Designing a nanobody against a Sneathia PTS EIIA protein

The target is a PTS EIIA type-1 domain-containing protein from Sneathia.

Target sequence: MGFFDLFKKKETNTKKVLIAPITGDVVPLDTVKDETFASKMLGDGVAIEPKESGVMLAPMDGVVDITPTLHAFTLESSDGVSILVHLGVDTVKLNGKGFEQLVESGTKVKAGDGIIKYDLAFLKENAPSVTSPVIVLESDEYKNIQKYEGQSVHAGQEKIIEIEK

Starting nanobody, numbered sequentially: QVQLVESGGGSVQPGESLRLSCQASGRILKVYGTAWYRQAPGKQRELVARIGRFGTIKYGDSAWGRFTISRDNTRNTVYLQMTSLNVEDTAVYYCNGLHLVIDEESDFLIYWGRGTQVTVSS

Backbone model:
Amino acid sequence: MGFFDLFKKKETNTKKVLIAPITGDVVPLDTVKDETFASKMLGDGVAIEPKESGVMLAPMDGVVDITPTLHAFTLESSDGVSILVHLGVDTVKLNGKGFEQLVESGTKVKAGDGIIKYDLAFLKENAPSVTSPVIVLESDEYKNIQKYEGQSVHAGQEKIIEIEK
Amino acid sequence: QVQLVESGGGSVQPGESLRLSCQASGRILKVYGTAWYRQAPGKQRELVARIGRFGTIKYGDSAWGRFTISRDNTRNTVYLQMTSLNVEDTAVYYCNGLHLVIDEESDFLIYWGRGTQVTVSS
């Protein structure tokens, strides 16, 4: 009993928490109207239905890479977890319209840091969907991906995914 | 169209080394991550090693301490250096990669190679 408890405490760093990057409703990834995301081809995760314009925040600490078209970013943590935050569907075709970059690619960021500003009204009028995937890349490598679906969240506040390494 | 081509497989004896290569070609804007997986007959495919866009490396349990993943960005090539090979390393080795491709209907895609056979037998 005591040995086991001590080892459990030493392994608490095997979990990684992702906080909400976008204010909205967390929905299952398979509701995304894009088969690449819905089939989990890029990895397991959730999606968020955005409720307001805002800033996409970093869900964890890491080094950020922002797409030239500003519709998505990746983060790579120092312990090797990579994620993709992708705003909407087919938003790559907007060529940066409706988005504003707030940090440079290659920047080290902390959870909650602002990455990309987005105009939800513009996106709703110009993209087929604004449902926004949050993907754990190479998710099959992990022991478990706990998803917190079916809730309303505020960017930077609630946990949406917990990764057991 | 992006293609991943593995090479460097073959037959070796226990204790020997092999270097696998995964070369990416095609209309690739950015390479976000490349991994080596393997699948032995009758077993599920498992991660061997992964290298991320910014160089963070993860090793699967079977590879730790014996295999090294590395990348040459100028050649779009990722290597798996395998040492101290044993019979249980016999498998088809696959690479995959997450790529940003700005082309038609796709922006982020994962591509898989066809695999390269590694056989370790005495």
């Amino acid at each position: 009993m005591g040995f086991f408890d001590l080892f459990k405490k030493k392994e608490t760093n095997t979990k990684k928490v992702l906080i909400a990057p976008i204010t909205g409703d967390v929905v299952p990834l398979d509701t995304v109207k894009d088969e690449t995301f819905a089939s989990k081809m890029l990895g397991d995760g959730v999606a968020i239905e955005p409720k307001e314009s805002g800033v996409m925040l970093a869900p964890m600490d890491g080094v950020v890479d922002i797409t030239p078209t500003l519709h998505a970013f990746t983060l790579e943590s120092s312990d090797g977890v990579s994620i993709l935050v992708h705003l909407g569907v087919d938003t790559v075709k907007l060529n940066g319209k409706g988005f504003e970059q707030l940090v440079e690619s290659g920047t080290k960021v902390k959870a909650g840091d602002g990455i990309i500003k987005y105009d939800l009204a513009f996106l709703k009028e110009n993209a087929p969907s604004v449902t926004s995937p949050v993907i754990v890349l190479e998710s099959d490598e992990y022991k478990n991906i706990q998803k917190y679906e079916g809730q309303s969240v505020h960017a930077g506040q609630e946990k949406i995914i917990e990764i057991e390494k | 169209q992006v293609q991943l081509v593995e090479s460097g497989g073959g037959s070796v004896q226990p204790g020997e080394s092999l270097r696998l290569s995964c070369q990416a070609s095609g209309r690739i804007l950015k390479v976000y991550g490349t991994a080596w997986y393997r699948q032995a007959p009758g077993k599920q495919r498992e991660l061997v090693a992964r290298i991320g866009r910014f160089g963070t490396i993860k090793y699967g349990d079977s590879a730790w301490g014996r295999f090294t993943i590395s990348r040459d960005n100028t050649r779009n090539t990722v290597y798996l250096q395998m040492t101290s090979l044993n019979v249980e390393d016999t498998a088809v080795y696959y690479c995959n990669g997450l790529h940003l491709v700005i082309d038609e209907e796709s922006d982020f895609l994962i591509y898989w190679g066809r695999g390269t056979q590694v056989t370790v037998s005495s």

All structures and outcomes here are computed predictions, untested by experiment.

The nanobody's F54, in CDR2, rests against target V63, V64, D65, E76 and G106. How does F54L fare?

Result: It scores far below the start, with no reliable pose. Leucine may have the wrong reach or shape for this strand surface.

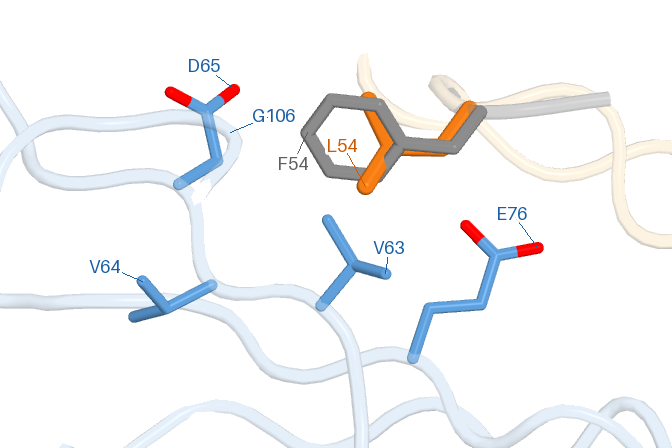
F54L beside target V63, D65 and E76, with the old side chain gray, the new one orange and target residues blue. These views use one predicted model apiece and draw its polar contacts as dashes; the text goes by what most predictions agree on, which may be fewer bonds.

In CDR3, L98 lies against target L137. What happens with L98A?

Result: This mutant is far inferior by the score and cannot be placed with confidence. Alanine is probably too short to maintain the hydrophobic contact.

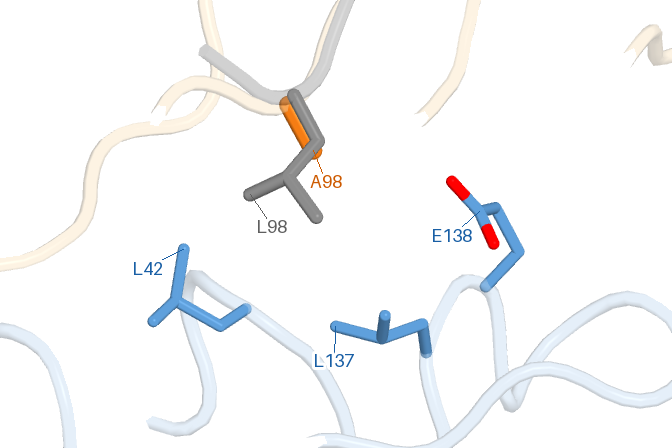
L98A, overlaid on the earlier pose, near target L42, L137 and E138.

The CDR3 residue F108 nestles among target T67, A72, T74, L84 and H86. What does F108I do?

Result: It falls far below the start. Isoleucine retains only target L84, suggesting that this site needs a ring's breadth as well as hydrophobicity.

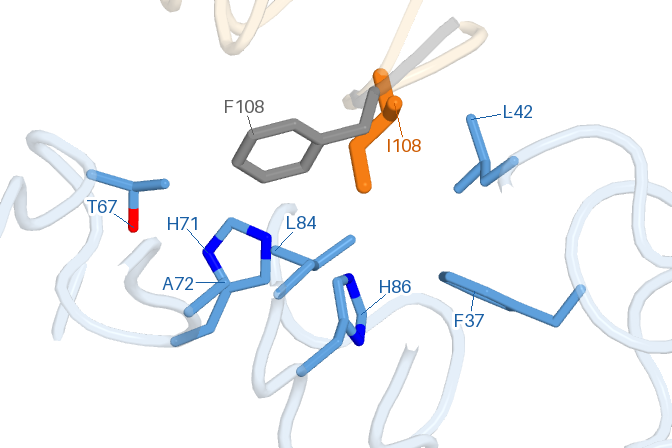
F108I among target T67, A72, L84 and H86.

R53 in CDR2 forms a salt bridge with target D65 and a backbone hydrogen bond to target E76. How does R53H compare?

Result: It scores below the start, which remains the incumbent. Histidine hydrogen-bonds to target D65, but apparently that does not make up for the lost salt bridge and backbone bond.

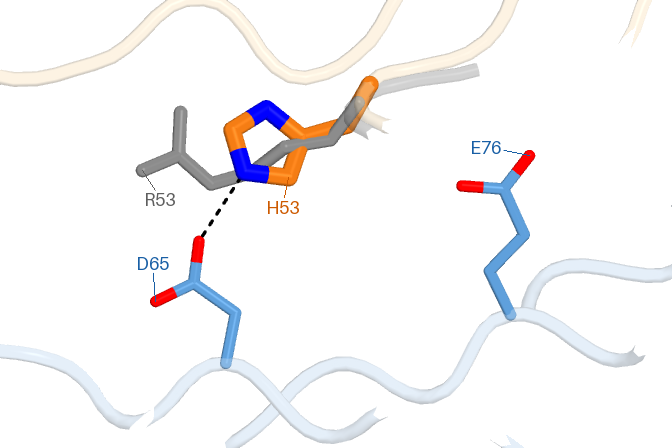
R53H beside target D65 and E76.

D107 in CDR3 hydrogen-bonds to target H71 and H86 and touches target V92. What comes of lengthening it with D107E?

Result: The score is about level, and the incumbent stays. Glutamate preserves both hydrogen bonds, so the carboxylate seems to matter more than exact length.

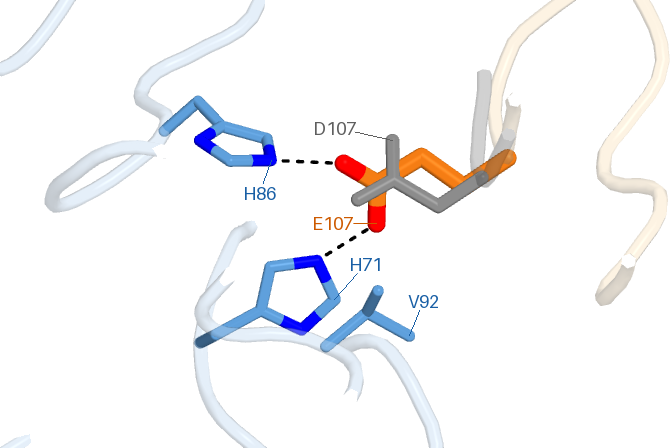
D107E with target H71, H86 and V92.

What if R53S puts a small hydroxyl side chain in place of the arginine paired with target D65?

Result: The mutant is superior by the score and becomes the incumbent. Serine hydrogen-bonds to target D65, while nanobody Y32 loses its own bond to that residue and gains contact with target T67. A compact donor may leave its neighbours more room to settle.

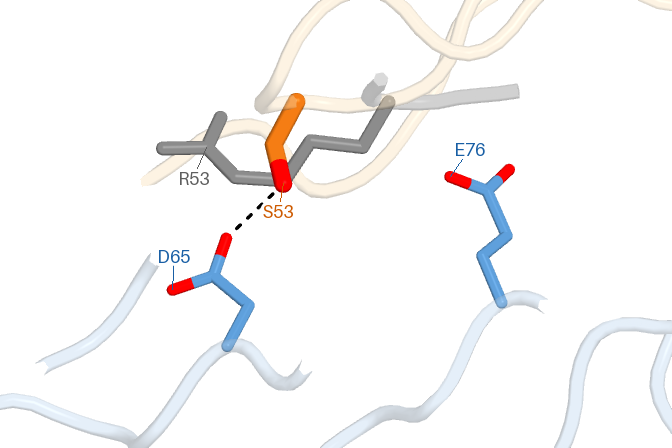
R53S next to target D65 and E76.

Back in CDR3, how does L98S affect the design, given that the leucine meets target L137?

Result: It scores below the incumbent. Serine makes no lasting target contact, which, together with the alanine mutant, suggests a need for nonpolar bulk here.

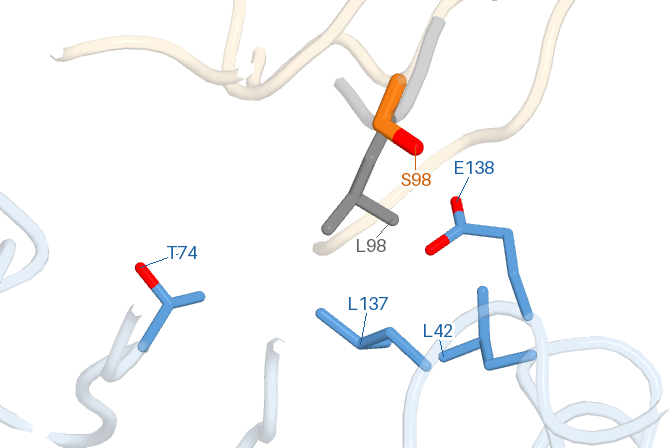
L98S near target L42, T74 and L137.

The nanobody's S53 now hydrogen-bonds to target D65. Where does S53Y land?

Result: Below the incumbent. Tyrosine leans on target D65 and restores the backbone bond to target E76, but gives up serine's hydrogen bond. Like histidine, it may be an awkwardly bulky fit.

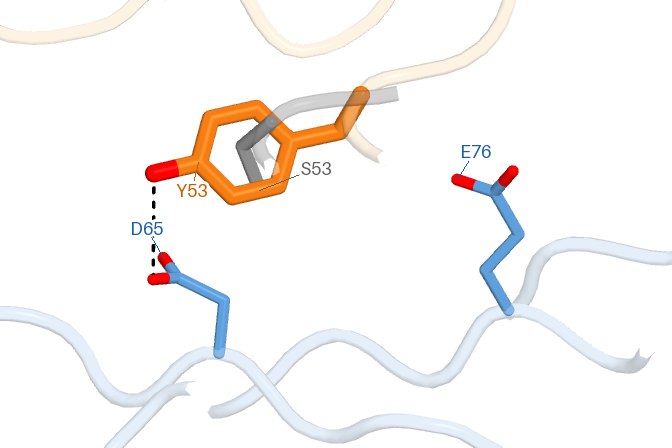
S53Y alongside target D65 and E76.

K30 in CDR1 makes a salt bridge with target D65. What follows from K30G?

Result: The mutant is far inferior by the score. Glycine only grazes target P68, and nanobody Y32 loses its packing against target D65, T67 and T74. Losing the charge pair and adding flexibility probably unsettles the loop.

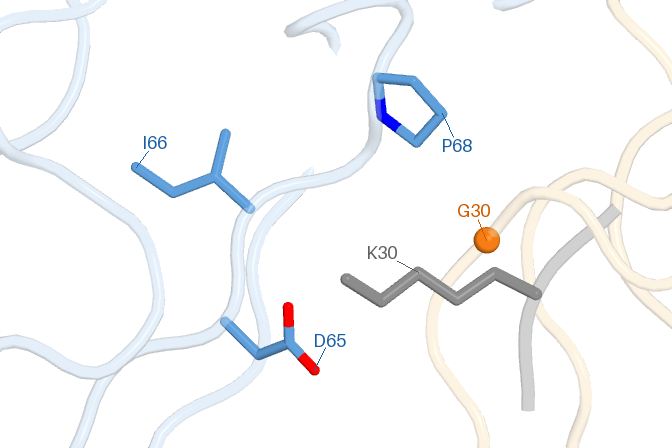
K30G near target D65, I66 and P68.

T56 in CDR2 touches target E76; in CDR3, L100 touches target T67 and D107 bonds to target H71 and H86. What do T56R, L100V and D107N do together?

Result: They score far below the incumbent, and the pose shifts. Arginine meets target Y142, valine has no stable contact, and asparagine touches target H71 and V92 without the hydrogen bonds. No single mutation can be assigned the blame.

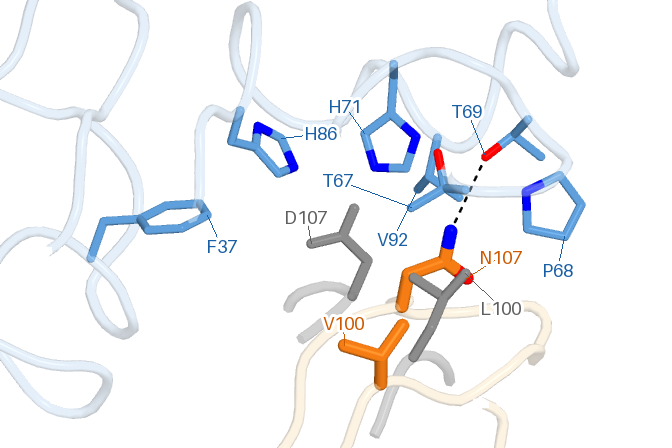
D107N and L100V with target T67, H71, H86 and V92.

The nanobody's F108 contacts target T67, A72, L84 and H86. How is an acid received there in F108E?

Result: It ranks far below the incumbent, and no dependable pose emerges. Removing the ring and putting a charge beside nonpolar residues are both likely costs.

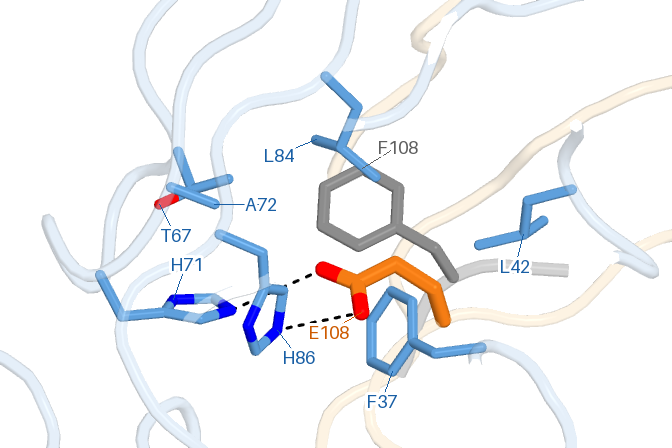
F108E among target T67, A72, L84 and H86.

Nanobody S53 bonds to target D65, F54 covers target V63, D65, S105 and G106, and nanobody L100 meets target T67. What about combining S53R, F54L and L100F?

Result: The combination is far inferior by the score. Arginine regains its salt bridge and the new phenylalanine contacts target T67 and P68, but leucine merely brushes target V63 and E76. Earlier mutants make both CDR2 changes suspects, while the effect of L100F is unresolved.

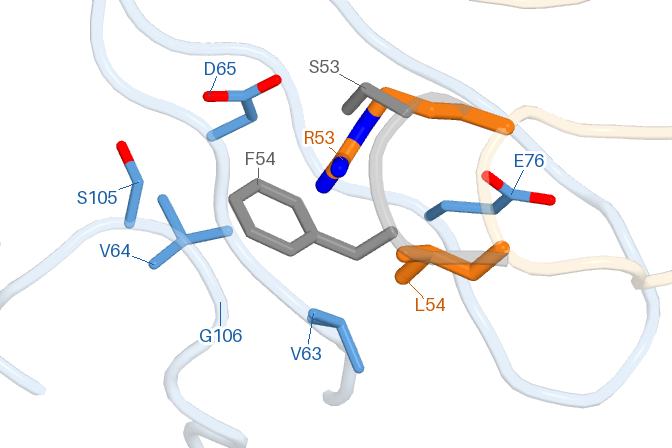
F54L and S53R beside target V63, D65 and E76.

What happens when D107I places a hydrophobic side chain where aspartate bonds to target H71 and H86?

Result: It scores far below the incumbent. Isoleucine holds no persistent contact, presumably because its side chain cannot hydrogen-bond to the histidines.

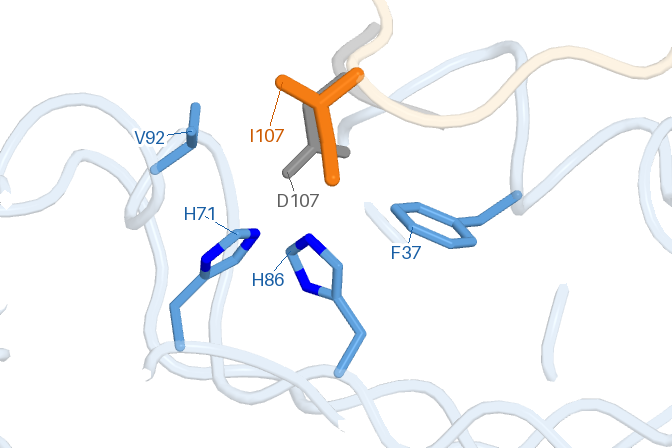
D107I near target H71, H86 and V92.

F54M exchanges the CDR2 ring lying on target V63, D65, S105 and G106 for a flexible chain. How does it compare?

Result: It scores above the incumbent and is carried forward with R53S. Methionine lies against target V63, D65 and E76, and nanobody positions 53, 54 and 56 gain backbone hydrogen bonds to that glutamate. Longer than leucine and unbranched, it may cover the surface while letting the backbone settle.

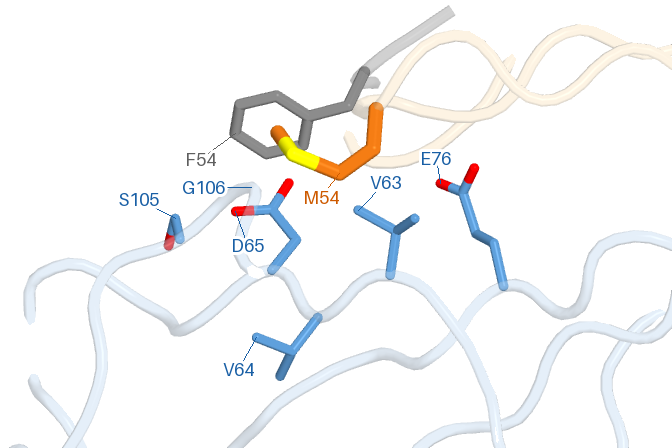
F54M with target V63, D65, E76 and G106.

In CDR3, S106 contacts target D34 and T36, D107 bonds to the target's histidine pair, and F108 sits by target L84. What is the joint effect of S106V, D107N and F108I?

Result: The mutant scores far below the incumbent and has no trustworthy pose. F108I was damaging alone and could account for this, though the other two may contribute.

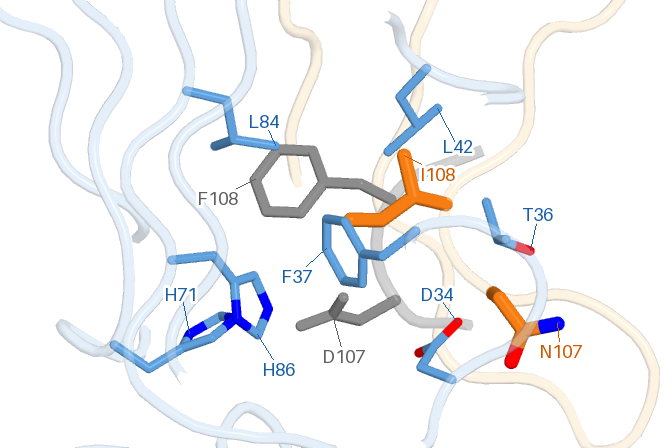
F108I and D107N, overlaid on the earlier pose, near target H71, L84 and H86.

Elsewhere in CDR3, H99 has no regular target contact, E105 skims target D34 and T36, and L109 skims target T36 and L42. What do H99I, E105P and L109N bring?

Result: Together they are superior by the score, and all three join the incumbent. Isoleucine still lacks a steady partner, proline grazes target V92, and asparagine lightly touches target T36, M41 and L42. Nanobody G55 gains a backbone bond to target E76, while nanobody S106 loses its contacts. These shifts do not clearly explain the gain or single out a mutation.

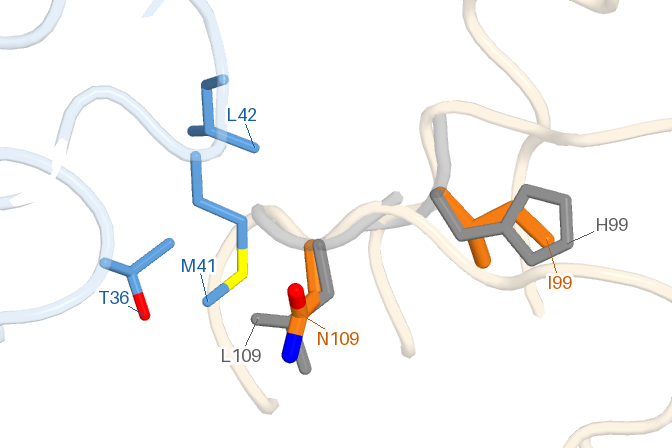
L109N and H99I with target T36, M41 and L42.

The nanobody's N109 only brushes target T36, M41 and L42. Does extending it with N109Q matter?

Result: The score is essentially unchanged, so asparagine stays. Glutamine also makes only glancing contact, with target T36 and L42, suggesting that either amide fits this edge.

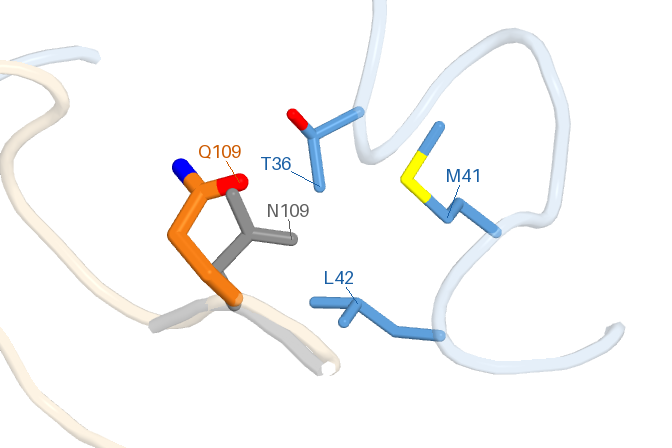
N109Q beside target T36, M41 and L42.

The best design carries R53S, F54M, H99I, E105P and L109N. It scores far above the start, and its interface is predicted with confidence.

Final sequence: QVQLVESGGGSVQPGESLRLSCQASGRILKVYGTAWYRQAPGKQRELVARIGSMGTIKYGDSAWGRFTISRDNTRNTVYLQMTSLNVEDTAVYYCNGLILVIDEPSDFNIYWGRGTQVTVSS

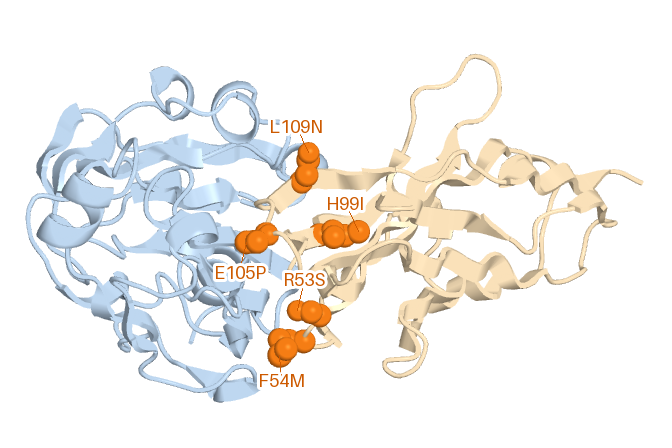
The final complex, with the target pale blue, the nanobody pale orange and side chains that differ from the start as orange spheres.

The predictions favor a binder that meets target D65 with lysine at position 30, tyrosine at 32 and a small hydrogen-bond donor at 53. Beside these, they favor flexible methionine at 54, with the backbone of positions 53 to 56 bonding to target E76. In CDR3, they favor a carboxylate at 107 for target H71 and H86, phenylalanine at 108 against target L84, and leucine at 98 against target L137. The salt bridge from nanobody R50 to target E138 is also present, though that position was never varied. For predicted binding, the choices to avoid are glycine at 30, rings at 53, leucine at 54, small side chains at 98, a hydrophobe at 107, and isoleucine or an acid at 108.